# Variants of an antibody Fv against an NleG family effector

The starting design was an antibody Fv modelled against an NleG family protein, a type III secretion effector from Escherichia.

Target sequence: PLNSGYLTPPRPSVMQTELVLEQIEKCSFNVNSSSLRATEEALTCPITLCIPEHGVIMRNAGDSDVCTLYDKESLKHLVNTSSPHPLSREKITESMIVKENSCYFDFTSGSIKNVRGEITRL

Starting design: VH: QITLKESGPTLVKPTQTLTLTCTFSGFSLLENRLDASWIRQPPGKALEWLASIFYDDDKYNNPSLKSRLTVTKDTSKNQVVLTMTNMDPVDTATYYCARPMLGFEPNQWYPVWGQGTLVTVSS VL: DIQMTQSPSSLSTSVGDRVTITCRASQGISDYLAWYQQKPGKAPKLLIYAADILMSGVASRFSGSGSGTDFTFTISSLQPEDVATYFCQQSYDYPLTFGQGTKLEIK

Co-folded model of the target and the binder:
């Protein structure tokens, strides 16, 4: 069946879920006022297939510098349901959620990238 | 933005087989994720889900029609194909392909639809 | 099969009025419900998913609520562009099923 209606009880990852949700709130931003200067394709959330009004940048995988922009509410719902990462299928972790001002748009690859180990602000 | 377009015949005679193609275009990085559903709407009536196919080739057909339906995909062409056998005038409807949200599996919420194609079945 | 029953089947009201449409599932479906808007000759447009989450770009006057079997769709202040047919859809179990729709008109 598509859904059973009753699922295996959640395990003690509830604290981890709360930490990820908190990081999502801290890192969310208004996409319209962002200085990323990314293409429409790069600003489209792979979950909703829309450009979000409020976005969150998440790494494509746990140790990846390549990132994707997500709709804030859709991402929160995935985390609340303990759903895997939409692209990598990994467990979504707090360290995957990064601040917009630590990211830039790489014109050559057409991807948003996180600046690892350096804080860059303008 | 990702877009879907249905193509195929608009007039079919009873007992014939209908073949409809849904072509995905847009964001090339999403091409290997050809998750799609076929949904029809008879004139003035409710929408009816027909079938779903997922990128890992999992397939689900509406049980009331399942022996009549085949859904396949061709990732090299970014296409999903519906075949429906033994058409009857009651199958006259607008046929849509639709793309579910990623990440909510097995739930299917459809943010993107094709414009639909009206298929009329008459002698 | 899970039957989705909408109420009312049609509704005529004035610009600025609050509109309420209900959807009842024949069994519990948790929050696995979406609301769509469909204008004549057009494909459905997804407005709300997971019972109460608004799609990006959808006006804040639209909202959804409910869980289990009883769900409500609300337009807080009806606008002329909201004239359409509205319907719910469950994705709790196969076959996926839709409500029969509520046709909304302006007096």
């Amino acid at each position: 069946p598509l859904n059973s209606g009753y699922l295996t009880p959640p395990r003690p990852s509830v604290m981890q879920t709360e930490l990820v949700l908190e990081q999502i709130e801290k890192c969310s931003f208004n996409v319209n006022s962002s200085s990323l200067r990314a293409t429409e394709e790069a600003l489209t959330c792979p979950i909703t297939l829309c450009i979000p009004e409020h976005g969150v940048i998440m790494r494509n995988a746990g140790d990846s510098d390549v990132c994707t922009l997500y709709d804030k509410e859709s991402l929160k719902h995935l985390v609340n349901t303990s759903s895997p990462h939409p692209l990598s299928r990994e467990k979504i972790t707090e360290s995957m959620i990064v601040k917009e001002n630590s990211c830039y748009f790489d014109f050559t690859s057409g991807s948003i990238k996180n600046v690892r180990g350096e804080i860059t602000r303008l | 933005q990702i877009t879907l377009k249905e193509s195929g015949p608009t007039l079919v005679k009873p007992t014939q087989t209908l073949t409809l193609t849904c072509t995905f275009s847009g964001f090339s990085l999403l091409e290997n994720r050809l998750d799609a559903s076929w949904i029809r709407q008879p004139p003035g009536k409710a929408l009816e889900w027909l079938a779903s196919i997922f990128y890992d080739d999992d397939k689900y057909n509406n049980p009331s029609l399942k022996s009549r339906l085949t859904v396949t995909k061709d990732t090299s062409k970014n296409q999903v194909v519906l075949t429906m056998t033994n058409m009857d005038p009651v199958d006259t409807a607008t046929y849509y392909c639709a793309r579910p949200m990623l990440g909510f599996e097995p739930n299917q919420w459809y943010p993107v639809w094709g414009q639909g194609t009206l298929v009329t079945v008459s002698s | 099969d899970i039957q989705m029953t909408q109420s009312p089947s049609s509704l005529s009201t004035s610009v600025g009025d609050r509109v309420t449409i209900t959807c009842r599932a024949s069994q519990g479906i948790s929050d696995y419900l979406a609301w769509y808007q469909q204008k004549p000759g057009k494909a459905p447009k997804l407005l709300i998913y997971a019972a109460d989450i608004l799609m990006s770009g959808v006006a804040s006057r639209f909202s959804g609520s409910g869980s289990g079997t009883d769900f409500t769709f609300t337009i807080s202040s009806l606008q002329p562009e909201d004239v359409a047919t509205y319907f719910c859809q469950q994705s709790y179990d196969y076959p996926l099923t839709f409500g029969q729709g509520t046709k909304l008109e302006i007096k």

Residues are numbered sequentially along each chain, not by an antibody scheme. All structures were models, and every effect on binding was calculated rather than measured.

Heavy CDR-H3 lay along the target loop P46 to L49, contacting it through M101, L102, F104, P111 and V112, while heavy E105 formed a salt bridge with target R89. Light Y49, A50 and I53 faced the target helix bearing S74 and H77, and light CDR-L1 and CDR-L3 met the target's N-terminus. Each step was compared with the baseline, the best design up to that point.

1. Light M55->Y replaced a CDR-L2 methionine that grazed target T48 and C50. The variant was predicted to bind much more weakly and was dropped. It could not be placed reliably on the target, so its contacts were unknown. A rigid ring may not have fitted where the flexible methionine had.

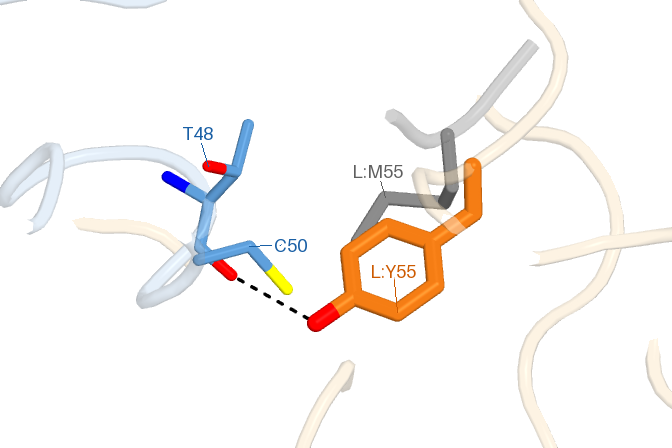
Light M55->Y beside target T48 and C50, with the old side chain in gray, the new one in orange and target residues in blue. Here and below, any dashes link polar atoms that lie close in one sampled model; the discussion ignores those that don't recur across predictions.

2. Heavy F27->S removed a CDR-H1 ring that rested against target E41. The mutation was predicted to be neutral, and the baseline stood. Serine only brushed target E41, and heavy I2 lost contact with target L49, suggesting that neither interaction contributed much in this design.

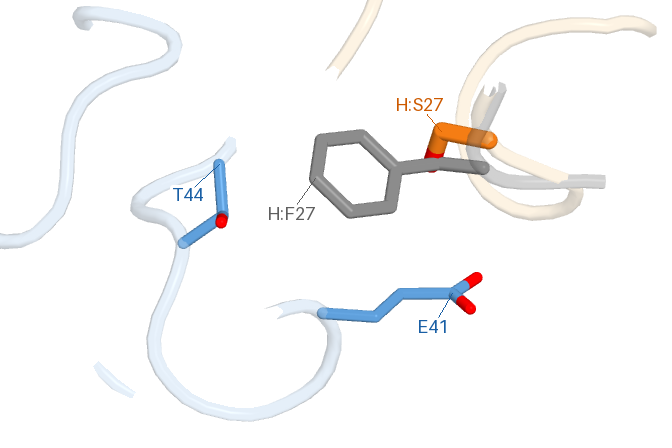
Heavy F27->S with target E41 and T44.

3. Heavy L102->M altered a CDR-H3 residue lying against target P46. This variant was predicted to bind more tightly and became the baseline. Methionine kept that contact, and heavy R99 now met target L49. The longer, unbranched side chain may have let CDR-H3 settle more closely onto the nonpolar target loop.

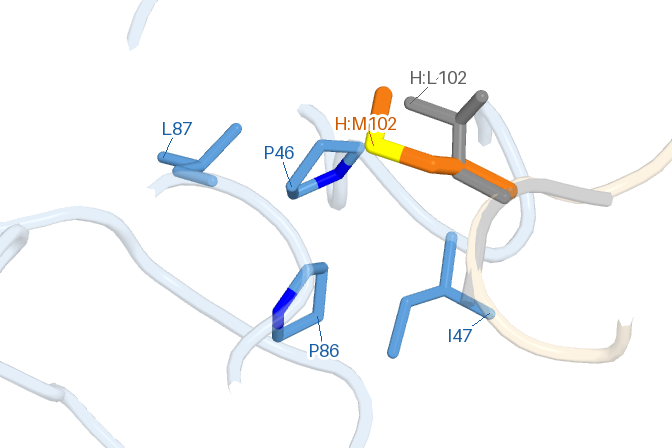
Heavy L102->M among target P46, I47, P86 and L87.

4. Heavy M102->F exchanged that methionine, in contact with target P46, for an aromatic residue. The change was predicted to be deleterious, so methionine stayed. The ring leaned on target P86 instead of P46, apparently a poor trade in this sequence background.

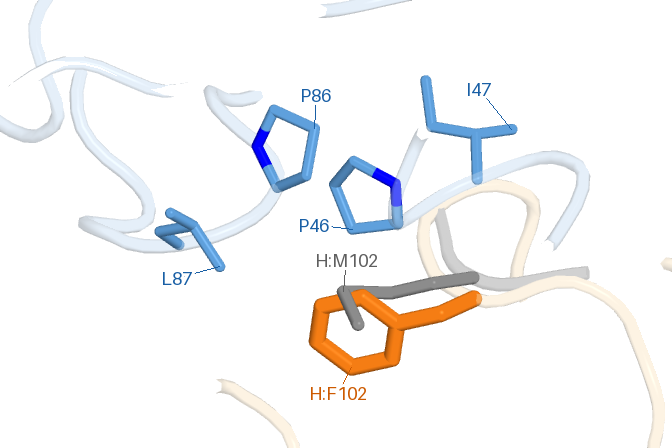
Heavy M102->F among target P46, I47, P86 and L87.

5. Heavy R99->Y changed the arginine at the base of CDR-H3, which touched target L49. Far weaker binding was predicted, and the mutation was discarded. No dependable arrangement of the complex emerged. Arginine may have supported the shape of CDR-H3 in a way tyrosine could not.

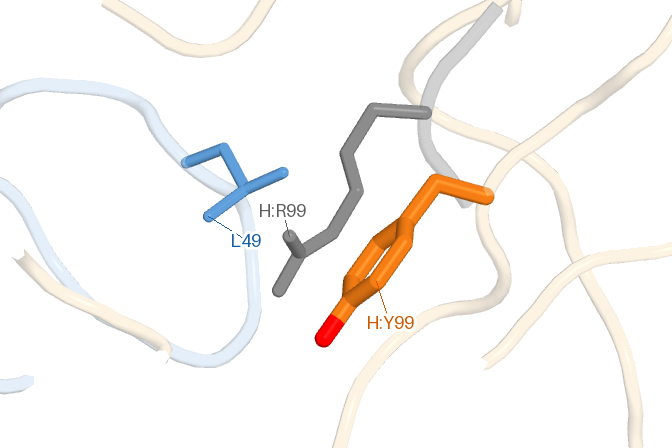
Heavy R99->Y near target L49.

6. Heavy L30->N made a CDR-H1 position polar where leucine had no consistent target contact. Predicted binding was essentially unchanged, and leucine was retained. Asparagine found no lasting partner either, which probably explained the tolerance. The contact between heavy R99 and target L49 disappeared without evident cost.

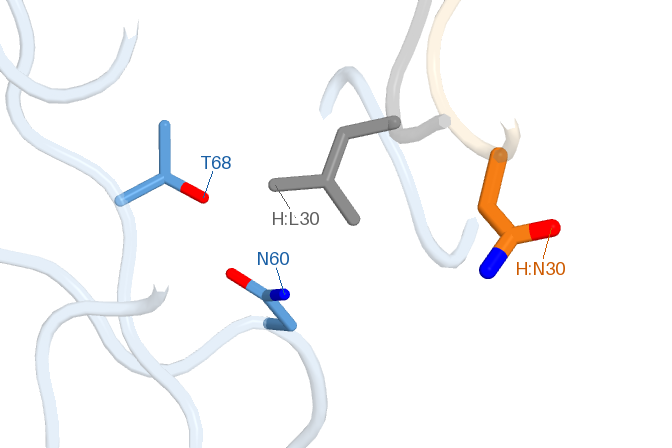
Heavy L30->N with target N60 and T68.

7. Heavy G103->N added a side chain to a CDR-H3 glycine that skimmed target L78 and S83. The variant was predicted to bind more weakly and was set aside. Asparagine pressed against target L78, heavy F27 reached target P46, and light M55 engaged target T48. However, heavy F104 left target S74, and hydrogen bonds were lost from light Y49 to target S74 and from light S56 to the backbone of target E53. Making room for the side chain probably shifted the interface.

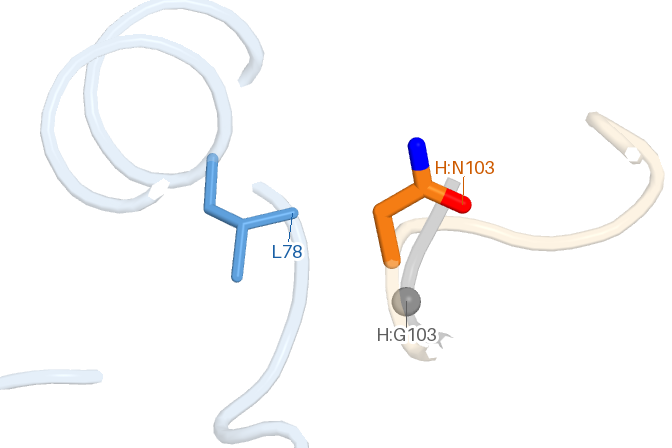
Heavy G103->N beside target L78.

8. Heavy F104->L shrank a CDR-H3 side chain seated among target I47, S74, H77 and L78. The mutation was predicted to be beneficial and was carried forward. Leucine held on to target I47, H77 and L78 but not S74. A smaller aliphatic group perhaps fitted better between the target's loop and helix, although the contacts alone did not explain the gain.

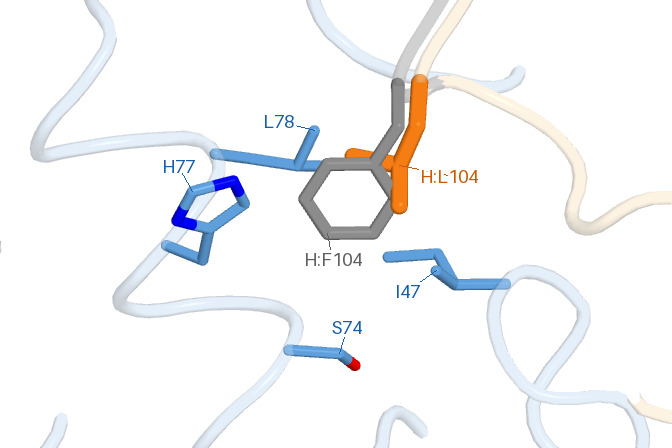
Heavy F104->L among target I47, S74, H77 and L78.

9. Heavy R99->F placed a nonpolar ring where arginine again lay against target L49. This variant was predicted to bind far more weakly, leaving the baseline as it was. As with tyrosine, the binding mode was uncertain. Since losing the contact with target L49 had cost little in step 6, arginine's charge or structural role was the likelier requirement.

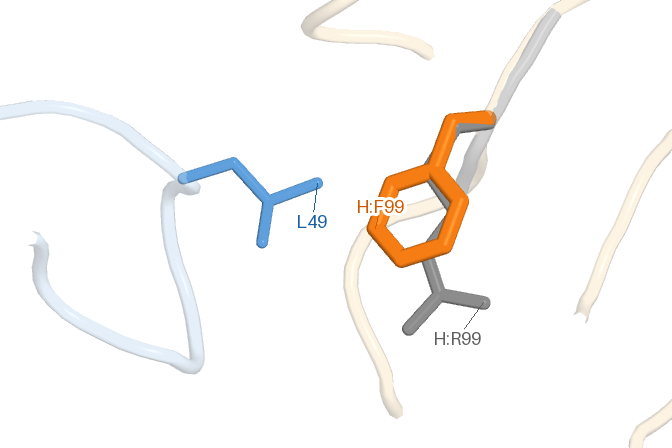
Heavy R99->F near target L49, with the variant superimposed on the baseline's pose.

10. Heavy L30->I + light A50->D changed a CDR-H1 leucine that by now rested on target P46 and a CDR-L2 alanine at the fringe of target H77. Together they were predicted to be deleterious, and neither was kept. Isoleucine left target P46 and only grazed L49, while aspartate hydrogen-bonded to target H77. Heavy P106 gained contact with target L2, and light Y32 and S91 with target N3. Lost packing or the cost of partly burying a charge may have outweighed these gains, but the two mutations were not tested separately.

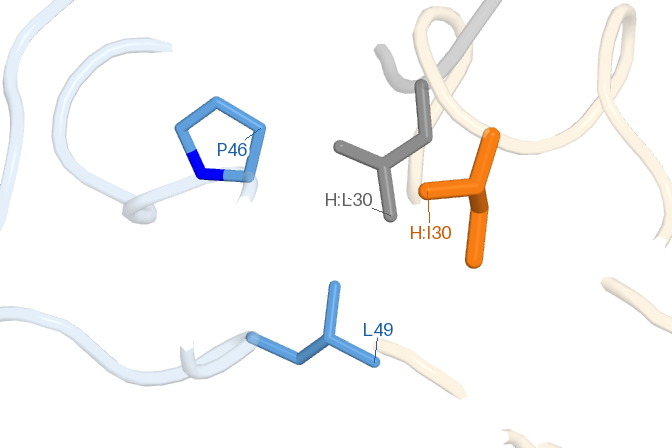
Heavy L30->I with target P46 and L49.

11. Light S56->G removed a CDR-L2 side chain that hydrogen-bonded to the backbone of target I51 and E53. Weaker binding was predicted, so serine remained. Glycine made no persistent contact, and new packing between light M55 and target T48 did not compensate. The small hydroxyl probably helped anchor the light chain to exposed backbone in this loop.

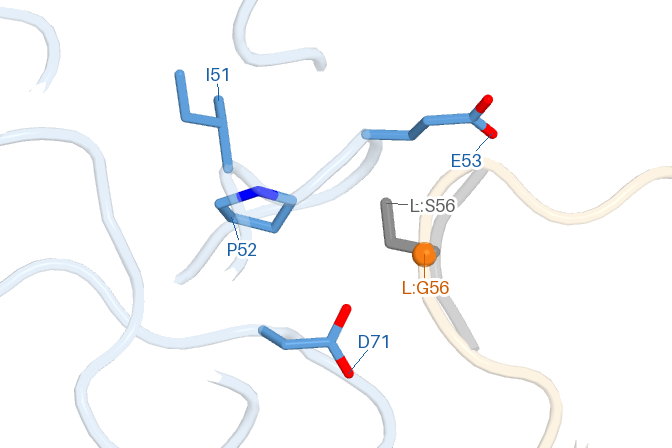
Light S56->G with target I51, P52, E53 and D71.

12. Light Y49->N shortened a framework residue loosely touching target T48, D71, E73 and S74. The mutation was predicted to be strongly deleterious and was not adopted. The complex could not be modelled with confidence. Despite its marginal contacts, the tyrosine may have filled space at the interface or braced the neighbouring CDR loops.

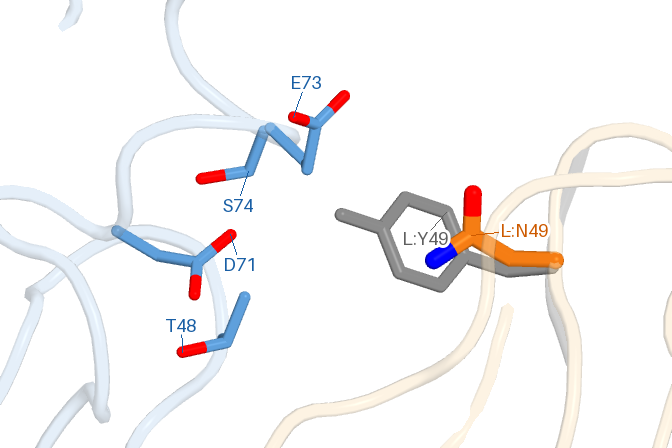
Light Y49->N with target T48, D71, E73 and S74, the variant overlaid on the baseline's pose.

13. Heavy R33->Y + heavy M102->F replaced a CDR-H1 arginine that brushed target P86 and a methionine that contacted target P46 and P86 and shared a backbone hydrogen bond with target I47. The double mutant was predicted to bind more tightly and became the baseline. Tyrosine lightly touched target L87, phenylalanine kept the backbone bond and the P86 contact, and heavy P106 gained packing against target L2. Phenylalanine had been unfavourable in step 4, so its value seemed to depend on context. Heavy Y33 or the intervening heavy L104 could have accommodated it, or Y33 could have supplied the gain itself, and no variant distinguished these possibilities.

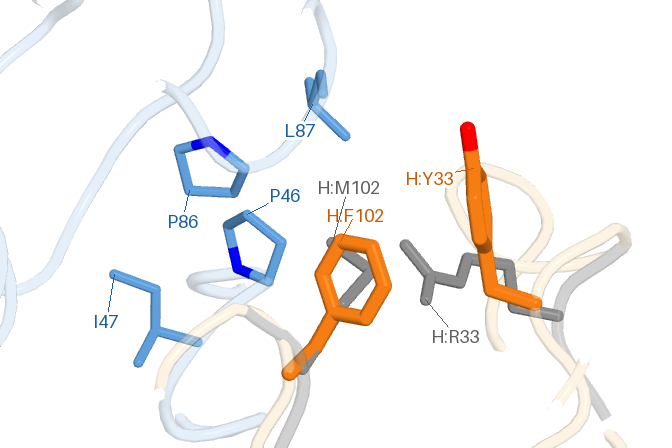
Heavy R33->Y + heavy M102->F with target P46, I47, P86 and L87.

14. Heavy F102->G stripped the ring from the residue that lay on target P86 and bonded to the backbone of target I47. Binding was predicted to be much weaker, and phenylalanine was retained. The backbone bond survived, but the P86 contact vanished, as did those of heavy L29 with target P46 and of heavy P106 and light Y94 with target L2. Nonpolar bulk here appeared to steady the wider interface.

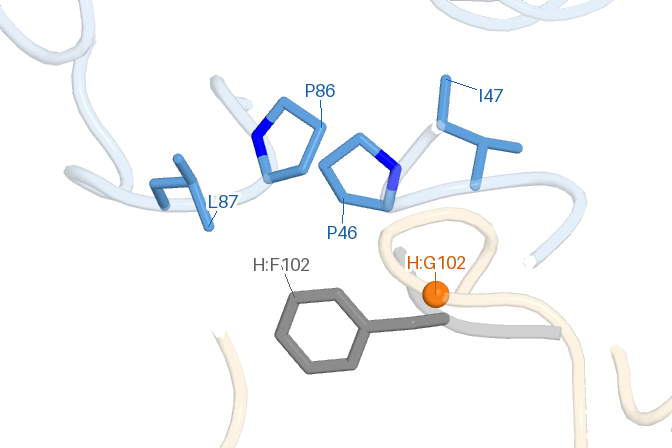
Heavy F102->G among target P46, I47, P86 and L87.

15. Heavy V112->Y enlarged a residue at the end of CDR-H3 that sat against target L49. The variant was predicted to bind more weakly and was not pursued. Tyrosine maintained that contact and added a hydrogen bond to the same residue's backbone, while heavy L29 reached target L87. Heavy P111, however, lost target T48, suggesting that the ring displaced its neighbour.

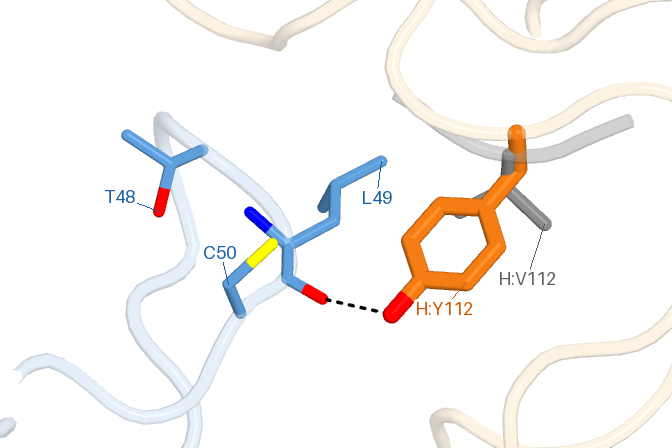
Heavy V112->Y beside target T48, L49 and C50.

16. Heavy S28->G + heavy F102->L altered a CDR-H1 serine hydrogen-bonded to target E41 through both side chain and backbone, along with the phenylalanine engaging target P86 and I47. The pair was predicted to be highly deleterious, and the baseline was kept. Glycine retained only the backbone bond to target E41. Leucine touched target P46 and P86 but lacked the bond to I47, and heavy F27 came away from target E41, T44 and P46. A looser CDR-H1, a poorer fit of leucine, or both could have been responsible.

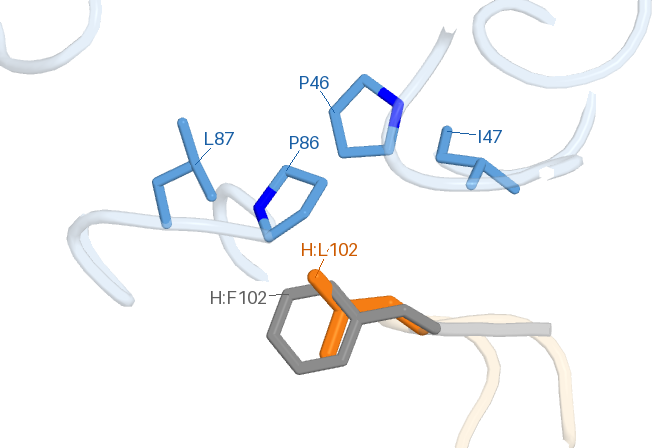
Heavy F102->L among target P46, I47, P86 and L87.

The best design was that of step 13, which differed from the start by heavy R33->Y + heavy L102->F + heavy F104->L. It was predicted to bind far more tightly than the starting design, and its interface was modelled with confidence.

Best design: VH: QITLKESGPTLVKPTQTLTLTCTFSGFSLLENYLDASWIRQPPGKALEWLASIFYDDDKYNNPSLKSRLTVTKDTSKNQVVLTMTNMDPVDTATYYCARPMFGLEPNQWYPVWGQGTLVTVSS VL: DIQMTQSPSSLSTSVGDRVTITCRASQGISDYLAWYQQKPGKAPKLLIYAADILMSGVASRFSGSGSGTDFTFTISSLQPEDVATYFCQQSYDYPLTFGQGTKLEIK

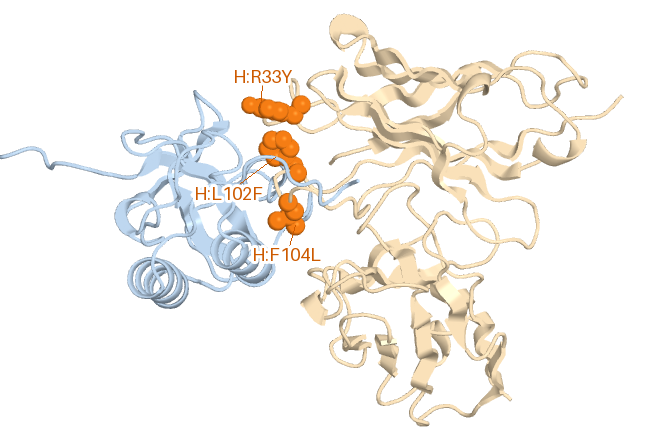
The whole final complex, with the target in pale blue, the binder in pale orange and side chains differing from the start as orange spheres.

Overall, the predictions favoured closely fitted nonpolar cover over target P46 to L49, extending to target P86 and the helix at H77 and L78. Heavy position 102 called for a substantial hydrophobic side chain: methionine ranked highest in the starting background, and phenylalanine served alongside heavy Y33 and L104. Nearby, smaller residues were preferred, with glycine at heavy 103, leucine at heavy 104 and valine at heavy 112. The models also favoured keeping heavy R99, the ring of light Y49, the flexible light M55 and the hydroxyl of light S56. The salt bridge from heavy E105 to target R89 and light-chain contacts with the target's N-terminus persisted but were not probed directly. The predictions argued most strongly against aromatic residues at heavy 99, tyrosine at light 55, glycine at heavy 102 and asparagine at light 49. Added contacts and hydrogen bonds did not by themselves improve predicted binding when existing ones were displaced.